# Shaping a nanobody against an arthropod fatty-acid binding protein

How can a binder cover greasy side chains without stranding the polar groups beside them? That is the problem at this site on an arthropod protein with a cytosolic fatty-acid binding domain. A helix and nearby loops mix methionine, alanine and leucine with charged residues and backbone groups that need hydrogen-bond partners once water is displaced.

Target sequence: MSFVGKWKLTTQENFDDYMKAIGVGMANRMLAKAATPQVEYTVAGDNWTIVTTGLKDTTAKFKVGVEQDDETTDGRKVKTVYTLESPTKLVQKEKWDGKEATLIREVNGDELKVTITLDAVVCTRNYKRV

Starting nanobody sequence: QVQLQESGGGLVQAGGSLRLSCAASGTIINSYSTGWYRQAPGKERELVASILVDGILIYADSVKGRFTISRDNAKNTVYLQMNSLKPEDTAVYYCAVFRALAGLFVDEEEYWGQGTQVTVSS

Predicted complex (target, then binder):
Amino acid sequence: MSFVGKWKLTTQENFDDYMKAIGVGMANRMLAKAATPQVEYTVAGDNWTIVTTGLKDTTAKFKVGVEQDDETTDGRKVKTVYTLESPTKLVQKEKWDGKEATLIREVNGDELKVTITLDAVVCTRNYKRV
Amino acid sequence: QVQLQESGGGLVQAGGSLRLSCAASGTIINSYSTGWYRQAPGKERELVASILVDGILIYADSVKGRFTISRDNAKNTVYLQMNSLKPEDTAVYYCAVFRALAGLFVDEEEYWGQGTQVTVSS
């Protein structure tokens, strides 16, 4: 499975704009921009676990195709569903308060690209395999 | 209600030192993350240094080795020791008290001081 393993954030674009759009205050936005979190994927069939370590450690567990309740790192309570569109492309939809964000995770070799779209805001976060 | 009062700014020659203080009232700052931020004319506000609630220290790359953030819980005060000052350090410095990354939207506000001017002349 191409996602499995550890990934470290290297570059990002428009993350401040995305954080503004979801209501994160300035002190936390500037702090989050300075962070370089690591993520680890583990997969057992349709059951996925994504562990993030950084300023705040989090764990996301989900079954592909099953909508579930979750809480985001920034504290939003969301309904979310993950769809595996190909062996290298995982699409997540998040819904809260009448809003919807789409997170597209794509693996290309040792690179993982996460694209977050919310309304007109498009944020990119790029990771390298560790 | 949380109030933050900054002091210690001023005019200093390049290579000099200043110590900024941020006295907090209306809360106990060791229950929060705290930080110093700065804003130069025409620039966006940026992180300088932070002490997270769990004690982790974060410094901007541009100030590592020159600036030290600390706090005195008995005085409910956060400090920024600024050594080897450069003209590019000229800015208004702001103290902030906030909850970092946990429950960002639930019954929380970020609290900011009024700012103190630091001017570094060549």
């Amino acid at each position: 499975m191409s996602f499995v393993g550890k990934w470290k954030l290297t570059t990002q674009e428009n993350f401040d704009d995305y954080m503004k759009a979801i209501g994160v205050g300035m002190a936390n936005r500037m702090l989050a921009k300075a962070a370089t979190p690591q993520v680890e994927y583990t997969v057992a069939g349709d059951n996925w676990t994504i562990v993030t370590t950084g300023l705040k450690d989090t764990t996301a567990k989900f079954k592909v195709g099953v909508e579930q309740d979750d809480e985001t790192t920034d504290g939003r309570k969301v309904k979310t569903v993950y769809t595996l569109e190909s062996p290298t492309k995982l699409v997540q939809k998040e819904k809260w308060d009448g809003k919807e964000a789409t997170l597209i995770r794509e693996v290309n070799g040792d690179e993982l690209k996460v694209t977050i779209t919310l309304d007109a805001v498009v944020c990119t976060r790029n990771y390298k395999r560790v | 209600q949380v109030q933050l009062q900054e002091s210690g700014g001023g005019l200093v020659q390049a290579g000099g030192s200043l110590r900024l203080s941020c006295a907090a009232s209306g809360t106990i700052i060791n229950s929060y993350s705290t930080g110093w931020y700065r804003q130069a004319p025409g620039k966006e506000r940026e992180l300088v240094a932070s002490i997270l609630v769990d004690g982790i220290l974060i410094y901007a790359d541009s100030v590592k080795g020159r600036f030290t953030i600390s706090r005195d819980n008995a005085k409910n005060t956060v400090y920024l020791q600024m050594n080897s000052l450069k003209p590019e350090d000229t800015a208004v410095y702001y103290c902030a008290v906030f909850r970092a990354l946990a429950g960002l939207f639930v019954d929380e506000e970020e609290y900011w001081g009024q700012g103190t001017q630091v001017t570094v002349s060549s």

Every structure and binding effect described here is a computational prediction, not a measurement. Numbering runs sequentially along each chain and follows no antibody scheme. All mutations are in the binder, and each design is compared with its parent, the best design so far.

## F98R/L104N/F105I

Problem: In CDR3, Phe98 rests on target Ala27, Asn28 and Leu31, Leu104 meets target Val24 and Asp74, and Phe105 has no steady partner. Is F98R/L104N/F105I predicted to be affinity-enhancing, affinity-reducing or affinity-neutral?

Solution: Strongly affinity-reducing in the prediction, so the parent stays. No reliable bound arrangement emerges. Putting charge against a largely nonpolar patch may be costly, but no mutation can be singled out.

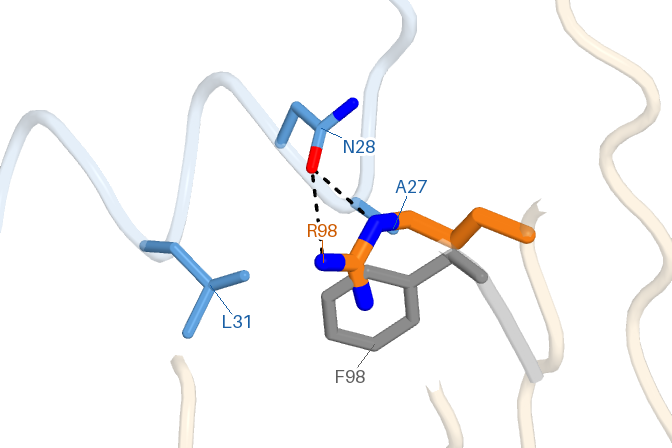
F98R, with the old side chain in gray, the new one in orange, and target Ala27, Asn28 and Leu31 in blue. In every panel, a dashed line is a polar contact in that particular model; only those that persist from model to model count as bonds in the text.

## F98S/L101E/F105L

Problem: Phe98 covers the target helix, and Phe105 is unengaged. Leu101 touches target Leu55 and Lys56, while its backbone hydrogen-bonds to Asn28 and Lys56. What is the predicted effect of F98S/L101E/F105L on binding?

Solution: Negative, and the parent is kept. Ser98 hydrogen-bonds to target Asn28 and Leu105 reaches target Val24 and Asp74, but Glu101 finds no steady partner. Binder positions 52, 58 and 98 all release target Leu31, which may outweigh the gains.

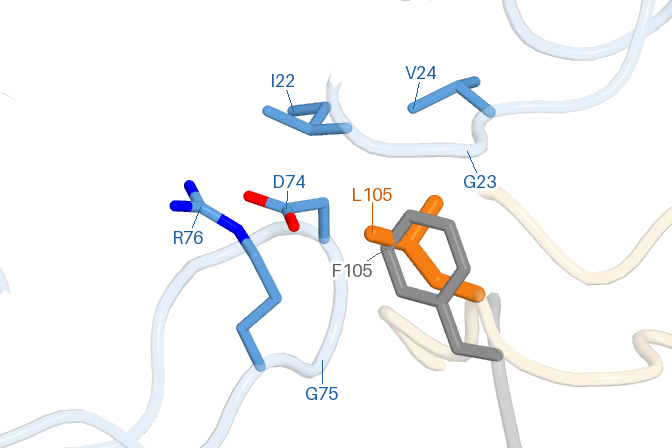
F105L beside target Val24, Asp74 and their neighbours.

## L101Y

Problem: Suppose L101Y replaces the leucine lying against target Leu55 and Lys56. Is a poorer binder expected?

Solution: No, one predicted to be about as good as before, and the parent stays. Tyr101 keeps only the packing against target Lys56. The contacts do not explain why the lost hydrogen bonds cost so little.

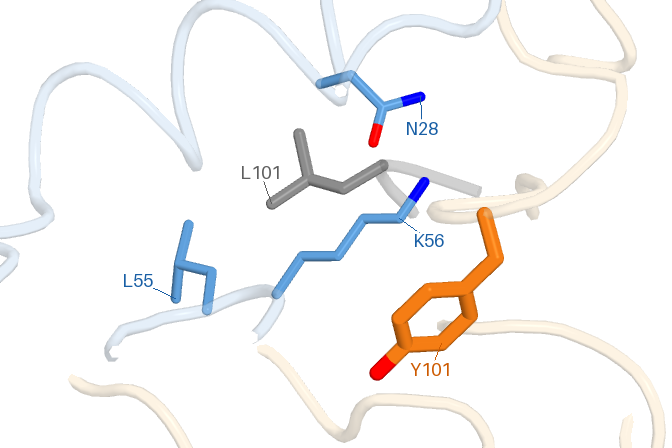
L101Y with target Asn28, Leu55 and Lys56.

## L101F

Problem: L101F puts a ring without a hydroxyl at the same spot by target Leu55 and Lys56. Which way does predicted affinity move?

Solution: It stays about level, and leucine remains. Phe101 touches target Leu31, Leu55 and Lys56 but lacks the backbone hydrogen bonds, so the gain and loss may cancel.

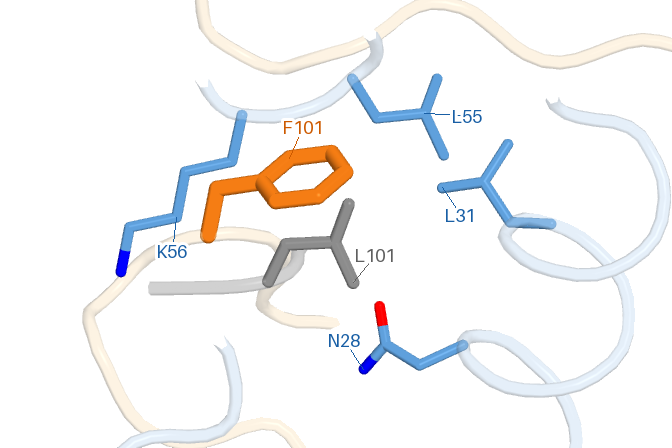
L101F with target Asn28, Leu31, Leu55 and Lys56.

## L101E/L104M/F105M

Problem: Leu101 contacts target Asn28, Leu55 and Lys56, Leu104 meets target Val24 and Asp74, and Phe105 has no lasting contact. Does the modelled L101E/L104M/F105M variant hold on more tightly?

Solution: Seemingly not; its predicted grip stays similar, and the parent stands. Glu101 disengages, while both methionines touch target Asp74. They may compensate, or Leu101 may contribute little in this parent.

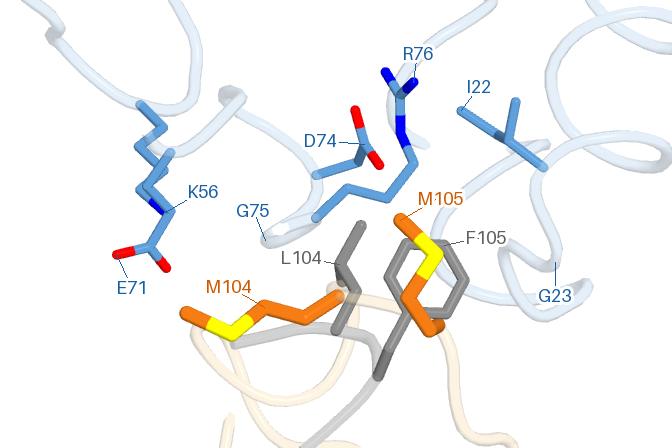
L104M and F105M near target Asp74, Gly75 and Arg76.

## I58Q/R99L/L104M

Problem: Ile58 in CDR2 touches target Leu31 and Leu55, the Arg99 backbone bonds to target Asn28, and Leu104 meets target Val24 and Asp74. Categorise the prediction for I58Q/R99L/L104M: affinity-enhancing, affinity-reducing or affinity-neutral.

Solution: Affinity-neutral as computed, and nothing is carried forward. Gln58 and Met104 only graze the target. Leu99 keeps the hydrogen bond, plausibly because a backbone bond needs no particular side chain.

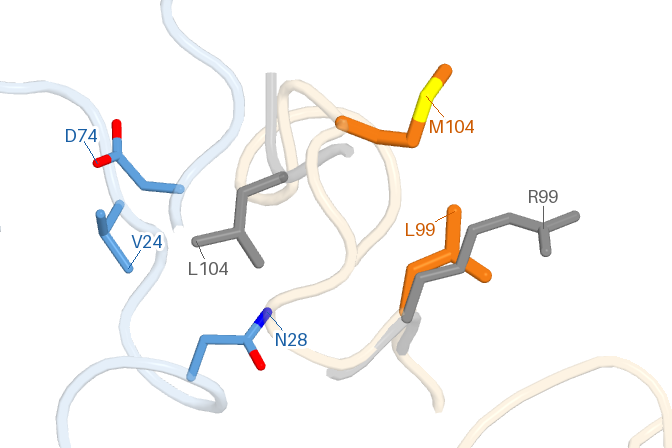
L104M and R99L with target Val24, Asn28 and Asp74.

## A100F

Problem: Ala100 in CDR3 just brushes target Asn28 and Leu31. What is the computed effect of A100F on binding?

Solution: Positive, and this design becomes the parent. Phe100 lies against target Leu31, Leu55 and Lys56, probably filling nonpolar space between helix and loop that a methyl group cannot span. Some neighbouring contacts are lost, but binder Gly103 gains a backbone-to-backbone hydrogen bond with target Asp74.

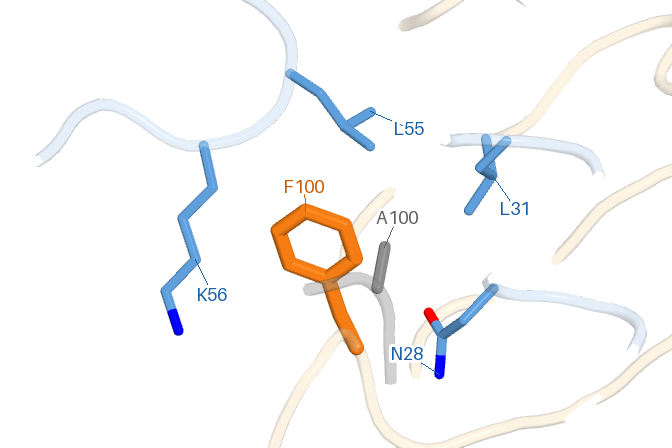
A100F with target Asn28, Leu31, Leu55 and Lys56.

## A96M/F100M/L104I

Problem: Ala96 has no steady target contact, Phe100 sits on target Leu31, Leu55 and Lys56, and Leu104 now skims target Ile22, Gly23 and Asp97. Suppose A96M/F100M/L104I is present. Is a poorer binder predicted?

Solution: Yes, a far poorer one, with no dependable model of the complex, so the parent stays. Losing the ring at 100 is a plausible cause, though bulk at 96 or branching at 104 could also disturb CDR3.

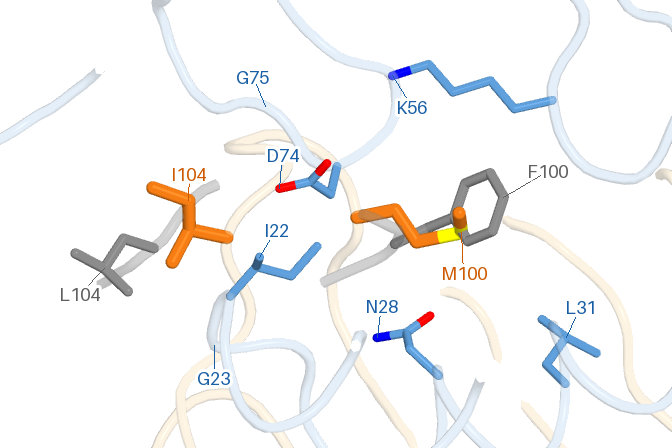
F100M and L104I near target Ile22, Leu31, Lys56 and Asp74.

## L52R/R99N/L101F

Problem: Leu52 in CDR2 grazes target Leu31 and Leu55, Arg99 bonds through its backbone to target Asn28, and Leu101 contacts target Asn28, Lys56 and Asp74. Which way does predicted affinity move with L52R/R99N/L101F?

Solution: Upward, and all three mutations are carried forward. Arg52 hydrogen-bonds to the backbone of target Leu55, and Phe101 adds packing against that residue. The backbone bonds at 99 and 101 survive. L101F alone is neutral in the starting design, so the gain may come from its companions or from its new setting beside Phe100.

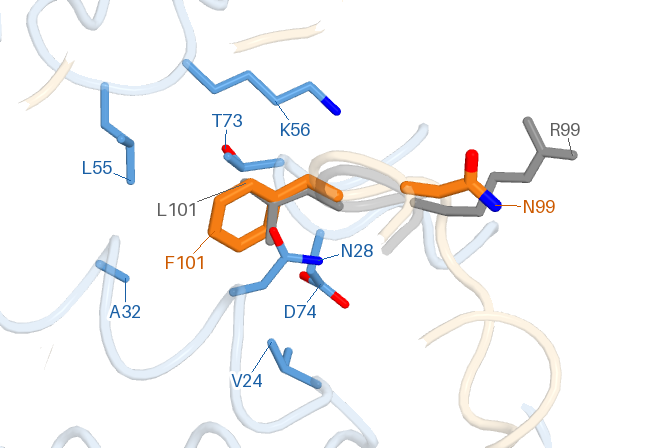
L101F and R99N near target Asn28, Leu55, Lys56 and Asp74.

## N30S

Problem: Asn30 in CDR1 makes no lasting contact with the target. Is the N30S variant predicted to hold on more tightly?

Solution: Seemingly not; its modelled grip stays similar, and the parent is unchanged. Ser30 is equally unengaged, probably because it lies outside the interface.

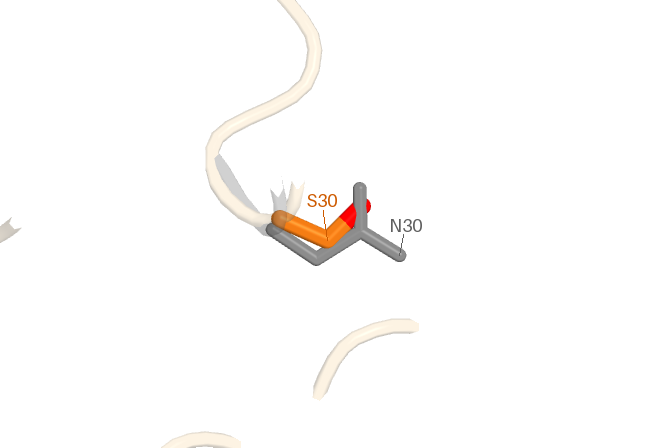
N30S, with no target residue near enough to draw.

## F100V

Problem: Phe100 bridges target Leu31, Leu55 and Lys56. Is F100V predicted to be affinity-enhancing, affinity-reducing or affinity-neutral?

Solution: Sharply affinity-reducing in the prediction, so Phe100 stays. Val100 reaches only target Leu55, and binder Phe98 loses target Asn28. New contacts from binder Arg52 and Phe101 do not make up for this. Valine is nonpolar too, so the likely shortfall is reach and flat surface.

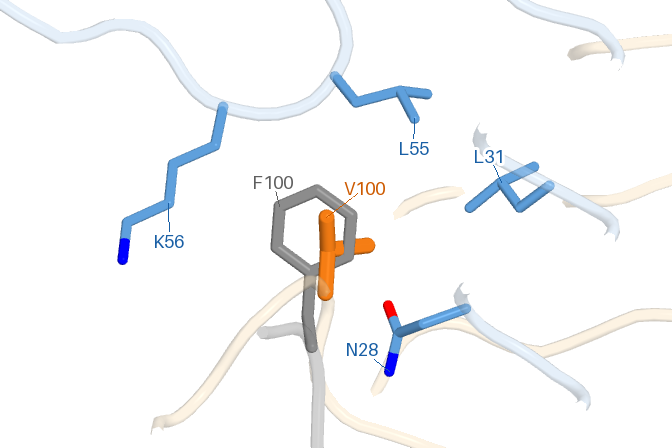
F100V with target Asn28, Leu31, Leu55 and Lys56.

## N30S/I58F/L104G

Problem: In this parent, Ile58 touches only target Leu31, while Asn30 and Leu104 lack steady partners. What is the expected effect of N30S/I58F/L104G on binding?

Solution: Positive, giving a new parent. Phe58 spreads across target Leu31, Ala34, Ala35 and Leu55. Binder Phe101 gains target Val24 and Ala32, although Arg52 loses its hydrogen bond. Broader nonpolar cover at 58 is the likeliest reason. Neither Ser30 nor Gly104 engages the target, but the glycine could help CDR3 settle.

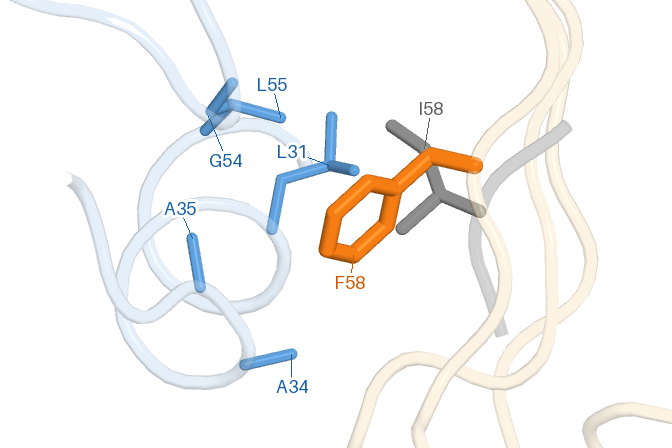
I58F with target Leu31, Ala34, Ala35 and Leu55.

## F98N/A102L/E110Y

Problem: Phe98 covers target Ala27, Asn28 and Leu31, and Ala102 skims target Asp74 and Gly75. Glu110 touches target Gly25 and hydrogen-bonds to the backbone of Met26 and Ala27. Suppose F98N/A102L/E110Y is present. Is a poorer binder expected?

Solution: Yes, a much poorer one by prediction, and the parent stays. The binder cannot be placed with confidence. Glutamate suits the free backbone NH groups at a helix's start, so losing it along with the ring at 98 may remove both polar and nonpolar anchors. Their effects cannot be separated from that of A102L.

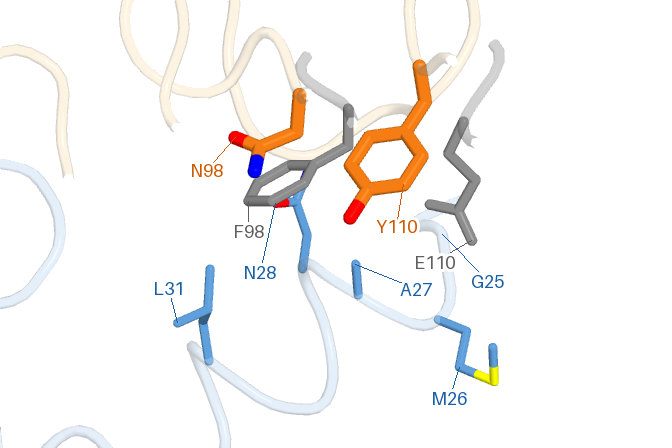
E110Y and F98N with target Gly25, Met26, Ala27, Asn28 and Leu31.

## F58W

Problem: Phe58 lies across target Leu31, Ala34, Ala35 and Leu55. Which way does computed affinity move with F58W?

Solution: Steeply downward, so phenylalanine is retained. Trp58 keeps only target Ala34. The larger indole probably cannot seat itself in the same space, suggesting that shape matters as well as aromatic character.

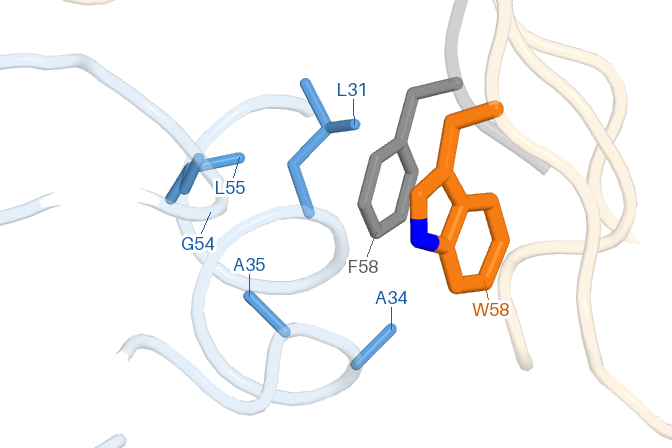
F58W with target Leu31, Ala34, Ala35 and Leu55.

## F100G

Problem: F100G removes the side chain that meets target Leu31, Leu55 and Lys56. Does the modelled variant hold on more tightly?

Solution: Seemingly not; its predicted grip loosens greatly, and the parent stands. Gly100 merely brushes target Asn28. Binder Phe101 loses target Val24 and Asp74, and Gly103 loses its backbone bond, so the ring at 100 may also brace the loop.

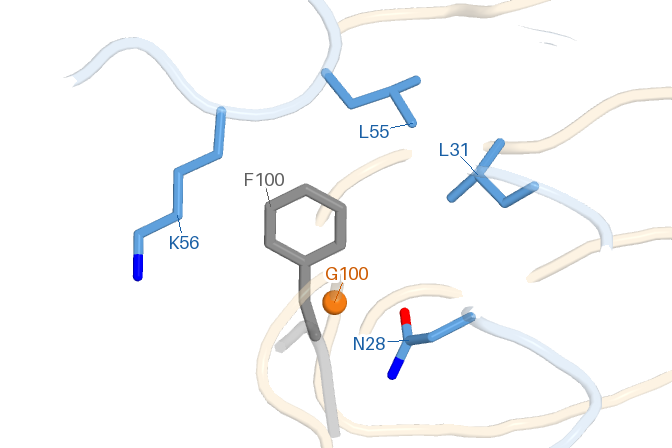
F100G with target Asn28, Leu31, Leu55 and Lys56.

## S50G/F58M/G103F

Problem: Ser50 in CDR2 grazes target Leu31, Phe58 spans target Leu31, Ala34, Ala35 and Leu55, and Gly103 bonds to the backbone of target Asp74. Categorise the prediction for S50G/F58M/G103F: affinity-enhancing, affinity-reducing or affinity-neutral.

Solution: Affinity-reducing as computed, so the parent stays. Gly50 has no steady contact, Met58 keeps only target Leu31, and Phe103 loses the backbone bond, although Arg52 regains its own. Thinner packing at 58 and the loss of glycine's flexibility at 103 could both contribute.

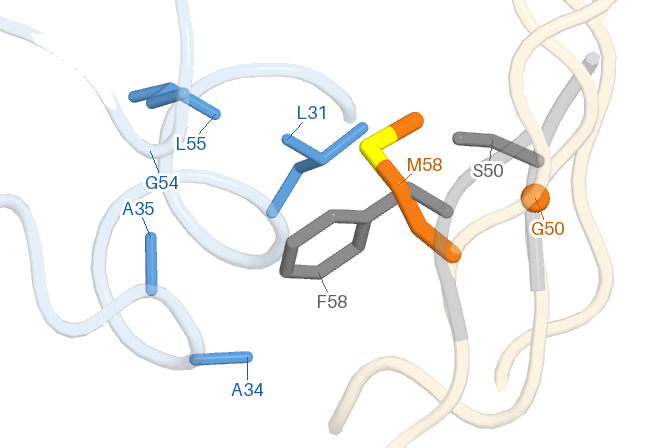
F58M and S50G with target Leu31, Ala34, Ala35 and Leu55.

## N30S/L52R/I58F/R99N/A100F/L101F/L104G

The best design overall combines these mutations. It is predicted to bind far better than the starting nanobody, and its interface is modelled with confidence.

Final sequence: QVQLQESGGGLVQAGGSLRLSCAASGTIISSYSTGWYRQAPGKERELVASIRVDGILFYADSVKGRFTISRDNAKNTVYLQMNSLKPEDTAVYYCAVFNFFAGGFVDEEEYWGQGTQVTVSS

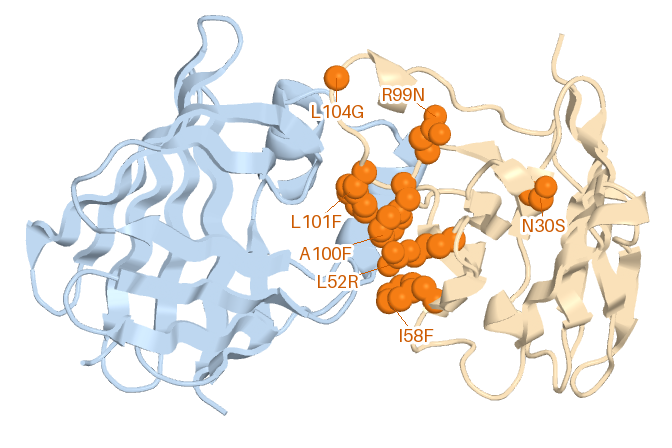
The final complex, with the target in pale blue, the binder in pale orange, and side chains that differ from the start as orange spheres.

## What this target wants from a binder

The predictions favor phenylalanines at binder positions 58, 98 and 100 surrounding target Leu31, with Phe101 extending the cover toward target Val24 and Asp74. Single mutations give the clearest evidence at 100, where alanine, valine and glycine all fall short, and at 58, where tryptophan appears too large. Every design that replaces Phe98 with a polar residue fares worse, though always alongside other mutations.

Polar contacts border this patch. Binder Glu110 and Tyr37 bond to backbone at the start of the target helix, and binder Glu44 forms a salt bridge with target Lys33. The binder's backbone meets target Asn28 at positions 99 and 101, and target Asp74 at Gly103. Framework Leu47 and Trp112 add nonpolar cover, although none of these framework contacts is tested by mutation.

Binder positions 30, 99, 101, 104 and 105 appear more tolerant. Overall, the predictions favor keeping the ring cluster, a carboxylate at 110 and probably glycine at 103, while avoiding small side chains at 100, polar ones at 98 and an oversized ring at 58.